Notes on a minibinder against a DUF1543 domain-containing protein

The target is a bacterial DUF1543 domain-containing protein; the stretch used here may be one domain of a longer chain. The binder is a minibinder of 72 residues, built from three helices joined by loops. Every structure and every binding outcome on this page came from computation, and none was measured.

Target sequence: MPRLFAVLLGGNCAPRSNIELHDIVFVAGESLAETYPRLLELWFGTPAGLHVDSWLELAVVDGHRIVLGRDPAAAGAKLFFVNLGGYRAGEFAELHARTFVVAASADEAKERAKATLMGDCESVHTDDLYDVDEVLEVGVVGEWHVGLEPGAVPVPLEPHNGWLPLPEELIAAFAARRPDAR

Starting binder sequence: SEEESEEFVRTVQKQMIKFFEELIKNGMSPEDAIRNVENFLNSVLRAFDVTEEEAEALMEFLEEMKEEVESQ

Predicted starting complex, target first:
């Protein structure tokens, strides 16, 4: 059975970016490394220098086991990625908080993500420093439909943080075959 | 060009070998490792706009790797 991965990618884009760019992608496989060709396909920037900054397996979210299947999942609960953006006075940056939730709709996912993150940060940022930047339903990944089985024992998500470059020869092979991939 | 096609095939074959060897080094069984290499190759075939001739050469190489694992 394939596993569902969330992958934070880093790199640059043509004609150039002065600082590193980032995106999140979703891929399915038995191991992360087998998905590297797909990561190259999904990356919007220059293939040269593409790397993984963090990844995790989405095995259990909000008491639901993630089950990949060939057929459309039943109506009802859906898996969402929510990216919240905010600001702290004196800090030259936009701050981000990222979470995964199971909800019936994007609106519900937004509200649950905001409530959870505001509750966790109650002592520092109680004014409107956070807003929802993105809400993505993770319903189809490649050929796989994302199913949810309730009643799973909660298991914390385990991010693997750190710079993980893709093999340079694989990058070069991709760039040579897909010139318009930039 | 035929030269570019041969270079592409060689590169992917080397990556398949490197990936297999890394999986073995990390404790994966040869059977599980070769299944992961097959999945890796399938990902290449989907993502890289591979020609039919290139795909056939790579699939033949995968079969040779499978036979080598089975003969151990």
């Amino acid at each position: 059975m394939p596993r569902l991965f969330a992958v934070l990618l880093g790199g640059n884009c043509a004609p150039r970016s002065n600082i590193e760019l980032h995106d999140i992608v979703f891929v399915a496989g038995e191991s992360l490394a087998e998905t590297y060709p797909r990561l190259l396909e999904l990356w919007f920037g220059t293939p040269a220098g593409l790397h993984v900054d963090s990844w995790l397996e989405l095995a259990v979210v909000d008491g639901h086991r993630i089950v990949l299947g060939r057929d459309p999942a039943a109506a009802g609960a859906k898996l969402f990625f929510v990216n919240l953006g905010g600001y702290r006075a004196g800090e030259f940056a936009e701050l981000h908080a990222r979470t995964f939730v199971v909800a019936a709709s994007a609106d519900e996912a937004k509200e649950r993500a905001k409530a959870t993150l505001m509750g966790d940060c109650e002592s520092v940022h109680t004014d409107d420093l956070y807003d929802v930047d993105e809400v993505l339903e993770v319903g189809v990944v490649g050929e796989w439909h994302v199913g949810l089985e309730p009643g799973a024992v909660p298991v914390p998500l385990e991010p693997h943080n750190g710079w993980l470059p893709l093999p340079e020869e694989l990058i070069a092979a991709f760039a040579a075959r897909r010139p318009d991939a930039r | 060009s035929e030269e570019e096609s041969e270079e592409f095939v060689r590169t992917v074959q080397k990556q398949m070998i490197k990936f297999f060897e890394e999986l073995i080094k990390n404790g994966m069984s040869p059977e599980d490792a070769i299944r992961n290499v097959e999945n890796f190759l399938n990902s290449v075939l989907r993502a890289f706009d591979v020609t039919e001739e290139e795909a056939e050469a790579l699939m033949e190489f995968l079969e040779e790797m499978k036979e080598e694992v089975e003969s151990q």

The site on the target has two parts. One is a helix with the loop before it, running from Glu30 and Ser31 through Ala33, Glu34, Thr35, Pro37 and Arg38 to Leu40 and Glu41. The other lies later in the chain and holds Pro167, Glu169, Leu170, Ala173, Phe174 and Arg177. The surface is mixed: nonpolar patches at Pro37, Leu170, Ala173 and Phe174, several acidic glutamates, and a basic arginine at 177.

In the starting design, the binder's helix 1 placed Phe8 against the target's Ala173 and Arg177, Lys18 in a salt bridge with Glu169, and Phe19 against Ala33 and Glu34. Helix 2 supplied Arg35, paired with the target's Glu30, and Phe40, set against Glu34, Pro37 and Leu170. In the loop after it, Phe48 reached Pro37, Leu170, Ala173 and Phe174. Helix 3 added Glu54, in a salt bridge with Arg177.

Each candidate below was made from the best design so far and compared with it.

1. The first candidate carried N36Y, on helix 2 of the binder. Following N36Y, binding to the target was predicted to be reduced. Asn36 had made a hydrogen bond to the target's Ser31. Tyr36 still lay against Ser31, but without that bond. Elsewhere, the binder's Ser43 gained a hydrogen bond to the backbone of the target's Glu34, which evidently did not make up the difference. A likely reason is that a bulky aromatic ring was a poor substitute for a small polar amide beside a serine. The starting design remained the best design so far.

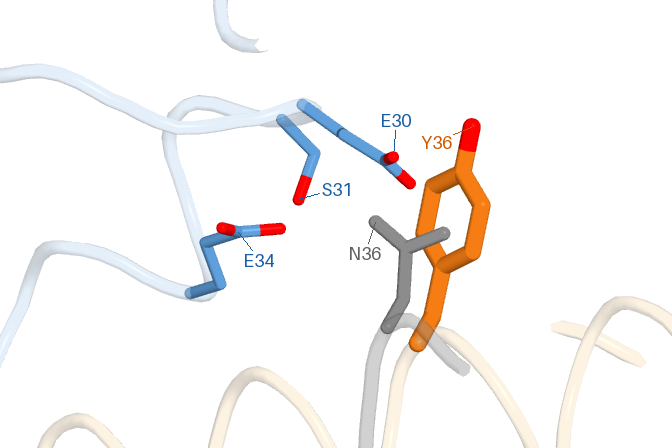
Close-up of N36Y with the target's Glu30, Ser31 and Glu34; the old side chain is gray, the new one orange and the target's residues blue. The close-ups each come from a single predicted structure, whose polar contacts are dashed; the discussion ignores those that don't recur across predictions.

2. Two mutations came together in this candidate: K18R on helix 1 and R35Q on helix 2. The way I see it, the pair was a large predicted loss for binding. Lys18 had formed a salt bridge with the target's Glu169, and Arg35 one with Glu30. The model gave no dependable placement for the variant, so its new contacts cannot be read. K18R keeps the positive charge while R35Q removes one, so the lost charge opposite Glu30 may have mattered more, but this candidate cannot separate the two. Neither mutation was carried forward.

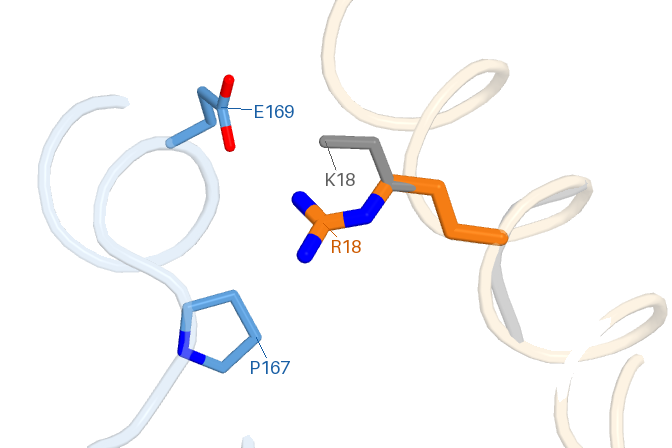
Close-up of K18R, laid onto the earlier design's pose, with the target's Pro167 and Glu169.

3. E54T changed a residue on helix 3 of the binder. According to the prediction, E54T made the binder far worse at holding the target. Glu54 had held the target's Arg177 through a salt bridge. Threonine is shorter and uncharged, so it cannot replace that bridge, and this probably accounts for at least part of the loss. The variant's own pose was too uncertain to show what Thr54 did instead. The starting design was kept.

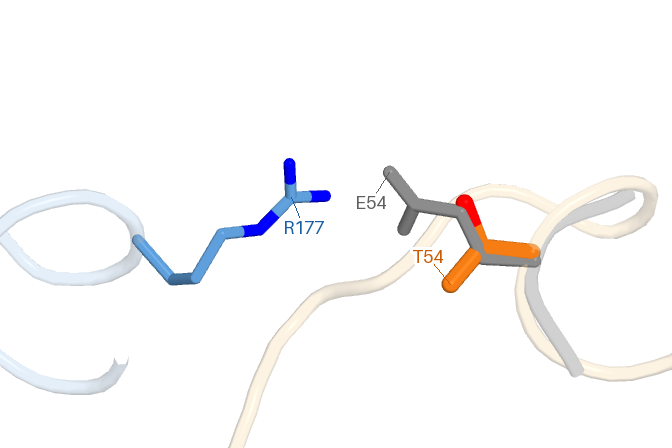
Close-up of E54T, laid onto the earlier design's pose, with the target's Arg177.

4. F8Y altered a residue near the start of helix 1, adding a single hydroxyl group to an aromatic ring. The F8Y variant was predicted to bind far less strongly. Phe8 had rested on the target's Ala173 and Arg177. With Tyr8, the model no longer settled on a trustworthy arrangement, so there are no new contacts to compare. The added polar group may have been unwelcome next to nonpolar Ala173, though the size of the drop is more than the contacts alone explain. Phe8 stayed in place.

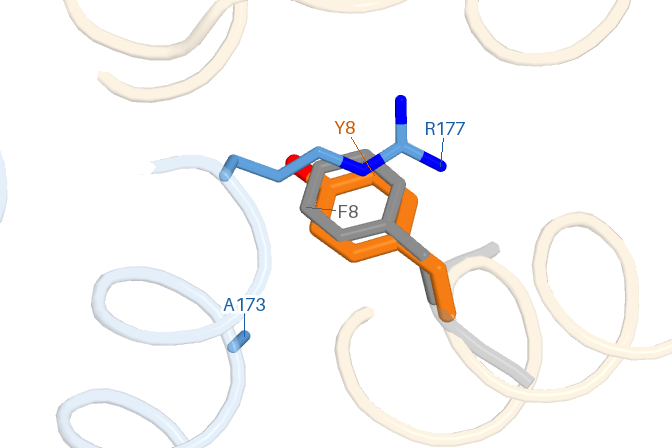
Close-up of F8Y with the target's Ala173 and Arg177.

5. This candidate paired R46N with A47Y, neighbors on helix 2. The variant's predicted engagement with the target remained steady, about level with the best design so far. Arg46 had made a salt bridge with the target's Glu143, and Asn46 held no lasting contact. Ala47 had touched Pro37 and Glu41; Tyr47 touched both and added Arg38. The binder's Asp49 also gained a backbone-to-backbone hydrogen bond with Arg177. One possibility is that the larger aromatic surface offset the lost charge pair, but the two effects were never separated. With no gain, the pair was set aside.

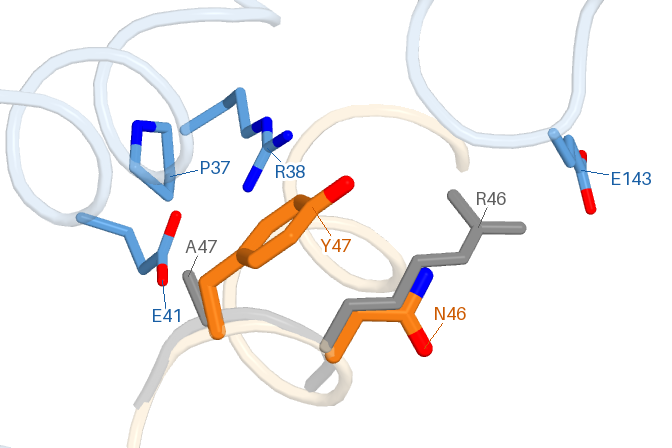
Close-up of R46N and A47Y with the target's Pro37, Arg38, Glu41 and Glu143.

6. F40Y and A47V, both on helix 2, made up the next candidate. Following these two mutations, binding to the target was predicted to be reduced. Phe40 had lain against the target's Glu34, Pro37 and Leu170; Tyr40 kept the first two and lost Leu170. Val47 did more than Ala47 had, keeping Pro37 and Glu41, reaching Phe174 and making a hydrogen bond to Arg178 through its own backbone. The contacts therefore point to Tyr40, whose polar hydroxyl suits a nonpolar neighbor such as Leu170 less well, but only as an inference from a joint change. Phe40 and Ala47 were both retained.

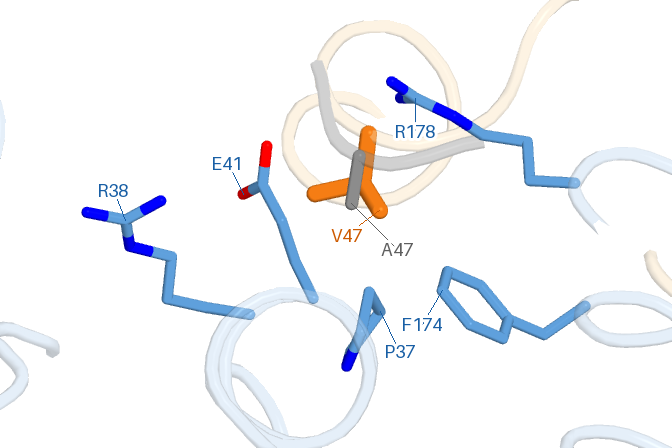
Close-up of A47V with the target's Pro37, Arg38, Glu41, Phe174 and Arg178.

7. F20Y on helix 1 was combined with A47Y on helix 2. As I read the prediction, this pair was a gain for binding. Residue 20 had no lasting contact with the target either as phenylalanine or as tyrosine. At position 47, the small alanine had touched Pro37 and Glu41, while Tyr47 lay against Arg38 and Glu41. The binder's Gln15 lost its hydrogen bond to Glu169 along the way. A larger aromatic side chain at 47 may have helped by covering more of the target, but F20Y could have contributed in ways the contacts do not show. This candidate became the best design so far, and both mutations were carried forward.

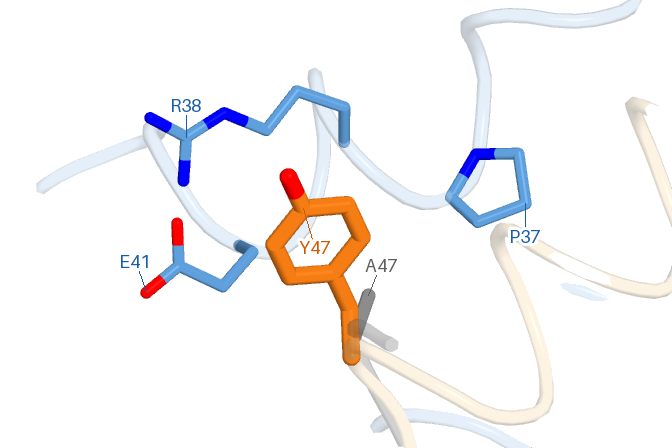
Close-up of A47Y with the target's Pro37, Arg38 and Glu41.

8. R35E reversed the charge of a helix 2 residue. According to the prediction, R35E made the binder far worse at holding the target. Arg35 had rested on the target's Glu30 and formed a salt bridge with it. Glu35 kept no lasting contact with the target. The likely reason is simple: two negative side chains repel each other where opposite charges had attracted. This was a single mutation, so the result belongs to position 35 alone. Arg35 was restored.

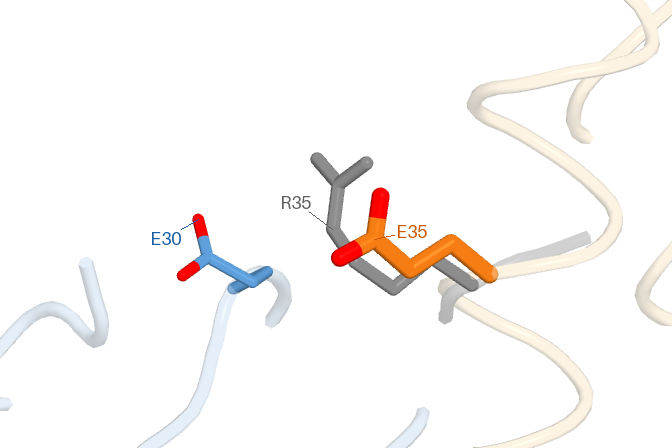
Close-up of R35E with the target's Glu30.

9. F19N on helix 1 and E54F on helix 3 were tried together. The variant was predicted to bind far less strongly. Phe19 had covered the target's Ala33 and Glu34, whereas Asn19 made only slight contact with Ala33. Phe54 still lay against Arg177, but the salt bridge that Glu54 had made was gone. Gln15 picked up contact with Pro167, and Arg35 lost its packing against Glu30. Both a nonpolar contact and a charge pair were given up, and either could have driven the loss. Neither mutation was kept.

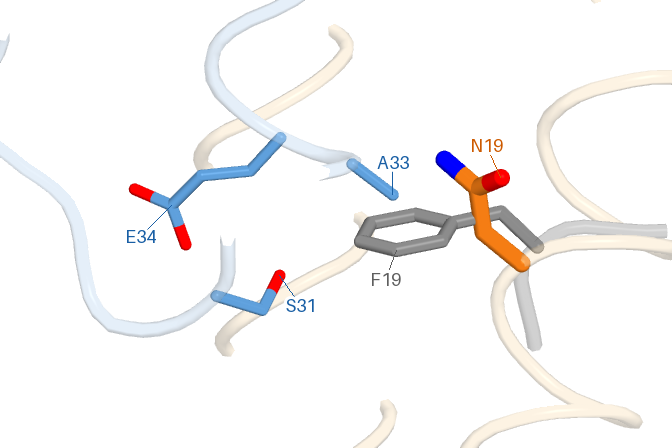
Close-up of F19N with the target's Ser31, Ala33 and Glu34.

10. N36Q returned to position 36 on helix 2, lengthening the side chain while keeping its amide. The variant's predicted engagement with the target remained steady. Asn36 had made hydrogen bonds to the target's Glu30 and Ser31; Gln36 kept the one to Ser31. On helix 1, Lys14 gained a salt bridge with Glu169, and Gln15 gained a hydrogen bond to Glu169 and contact with Leu170. The retained amide probably explains why glutamine was tolerated better than tyrosine had been here. The best design so far kept its asparagine.

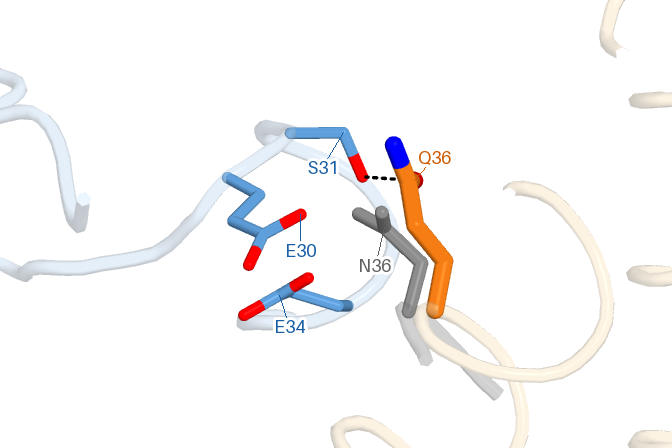
Close-up of N36Q with the target's Glu30, Ser31 and Glu34.

11. Y47N on helix 2 was joined by E54D on helix 3. Following the two mutations, binding to the target was predicted to be strongly reduced. Tyr47 had lain against the target's Arg38 and Glu41, and Glu54 had bridged to Arg177. No reliable pose came out for the variant. Asn47 is smaller and lacks the ring; Asp54 keeps the negative charge on a shorter side chain. Either change could have weakened the interface, and the pair does not say which did. Tyr47 and Glu54 stayed.

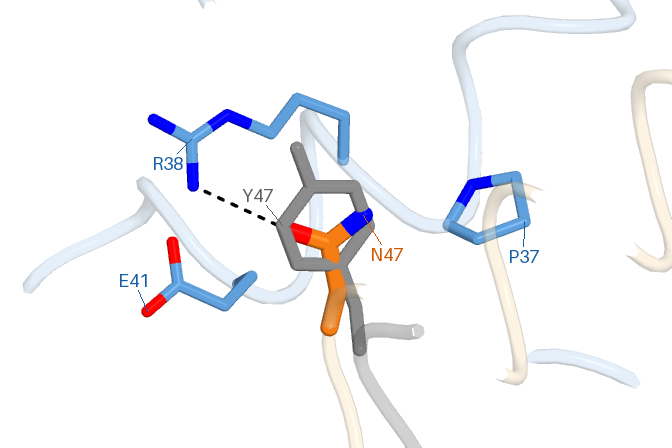
Close-up of Y47N with the target's Pro37, Arg38 and Glu41.

12. Y47D on helix 2 came with V50Q in the loop that follows. The way I see it, this pair was a large predicted loss for binding. Tyr47 had touched Arg38 and Glu41, while Val50 had only grazed Arg177. The model again offered no dependable pose. Asp47 would remove the aromatic surface and bring a negative charge near the target's Glu41, which is a plausible source of trouble, though V50Q cannot be excluded. The best design so far was unchanged.

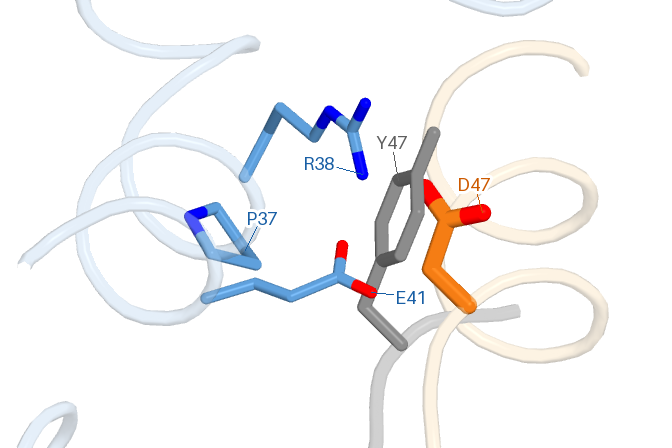
Close-up of Y47D with the target's Pro37, Arg38 and Glu41.

13. V12I made a small nonpolar residue on helix 1 slightly larger. According to the prediction, V12I made the binder better at holding the target. Val12 had no lasting contact with the target, and Ile12 made light contact with Leu170 and Ala173. Around it, Lys14 gained a salt bridge with Glu169, Gln15 settled against Leu170, and Phe48 reached Leu40. The extra nonpolar bulk probably suited this patch, although the direct contact was slight. V12I was carried forward in the new best design so far.

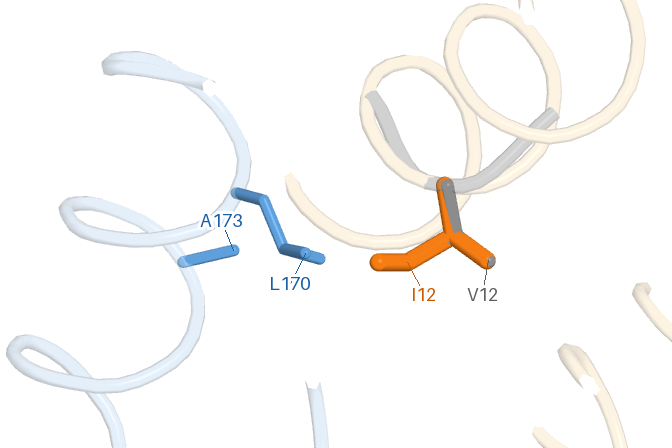
Close-up of V12I with the target's Leu170 and Ala173.

14. K14R and F19L, both on helix 1, were introduced together. The variant was predicted to bind more strongly. Arg14 kept the salt bridge to the target's Glu169 that Lys14 had made. Leu19 touched less than Phe19 had: contact with Glu34 was lost, and only a light touch on Ala33 remained. The listed contacts do not explain the gain, and it cannot be assigned to either mutation. Both became part of the best design so far.

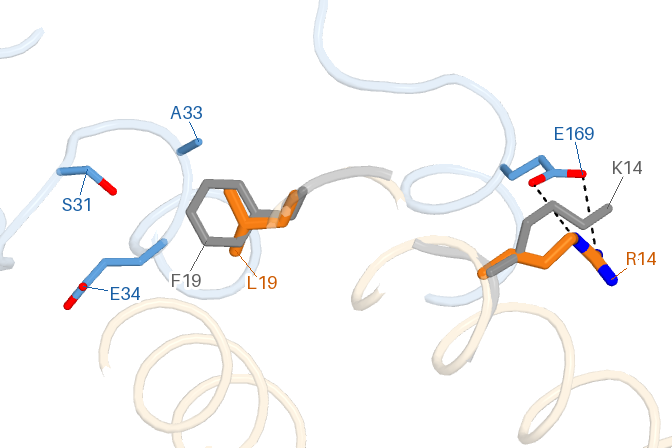
Close-up of K14R and F19L with the target's Ser31, Ala33, Glu34 and Glu169.

15. S43L replaced a small polar residue on helix 2 with a larger nonpolar one. The variant's predicted engagement with the target intensified. Ser43 had lain against Pro37 alone; Leu43 covered Thr35, Pro37 and Arg38. Leu19 also came to rest on Ala33, and Asn36 on Glu34. The likely reason is that a bigger nonpolar side chain buried more surface around Pro37. S43L was kept.

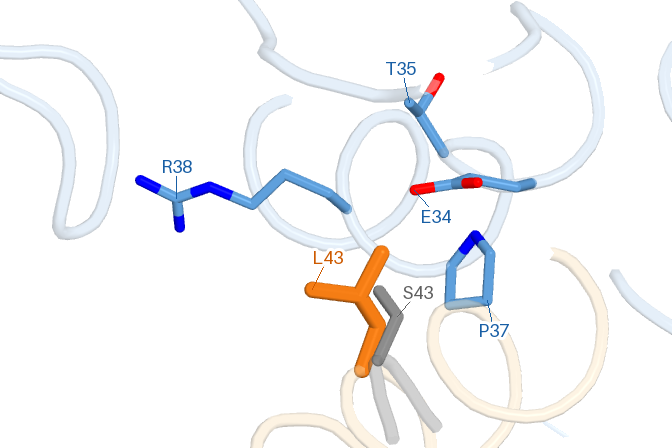
Close-up of S43L with the target's Glu34, Thr35, Pro37 and Arg38.

The candidate from trial 15 was the overall best, and it was predicted to bind far more strongly than the starting design. It carries V12I, K14R, F19L, F20Y, S43L and A47Y.

Final binder sequence: SEEESEEFVRTIQRQMIKLYEELIKNGMSPEDAIRNVENFLNLVLRYFDVTEEEAEALMEFLEEMKEEVESQ

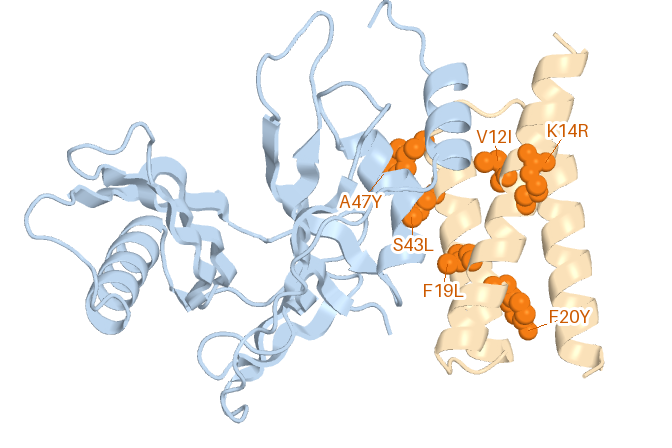
The whole final complex, with the target in pale blue, the binder in pale orange and the side chains that differ from the start as orange spheres.

What this target wants from a binder

The predictions favor matching charges at the edges of the site. Position 35 needs a positive side chain opposite the target's Glu30; reversing its charge was costly by itself. Position 54 calls for glutamate facing Arg177, since threonine alone was also costly. Aspartate there was tried only alongside another mutation, so its own effect is open. Positive residues at 14 and 18 both pair with Glu169 in the final model, but neither was tested alone.

Between these charges, the predictions favor nonpolar and aromatic surface. Position 8 wants phenylalanine rather than tyrosine. Position 43 gained from leucine beside Pro37, and position 12 from isoleucine near Leu170 and Ala173. Phenylalanine at 40 looks preferable to tyrosine, and a nonpolar residue at 19 preferable to asparagine, but both readings rest on joint changes. So does the case for tyrosine at 47, where asparagine and aspartate each appeared in candidates that fared far worse.

Position 36 suits a small polar amide that can hydrogen-bond to Ser31: glutamine did about as well as asparagine, and tyrosine did worse. The things to avoid are a negative charge facing Glu30, the loss of the charge facing Arg177, and added polarity where Phe8 meets the target.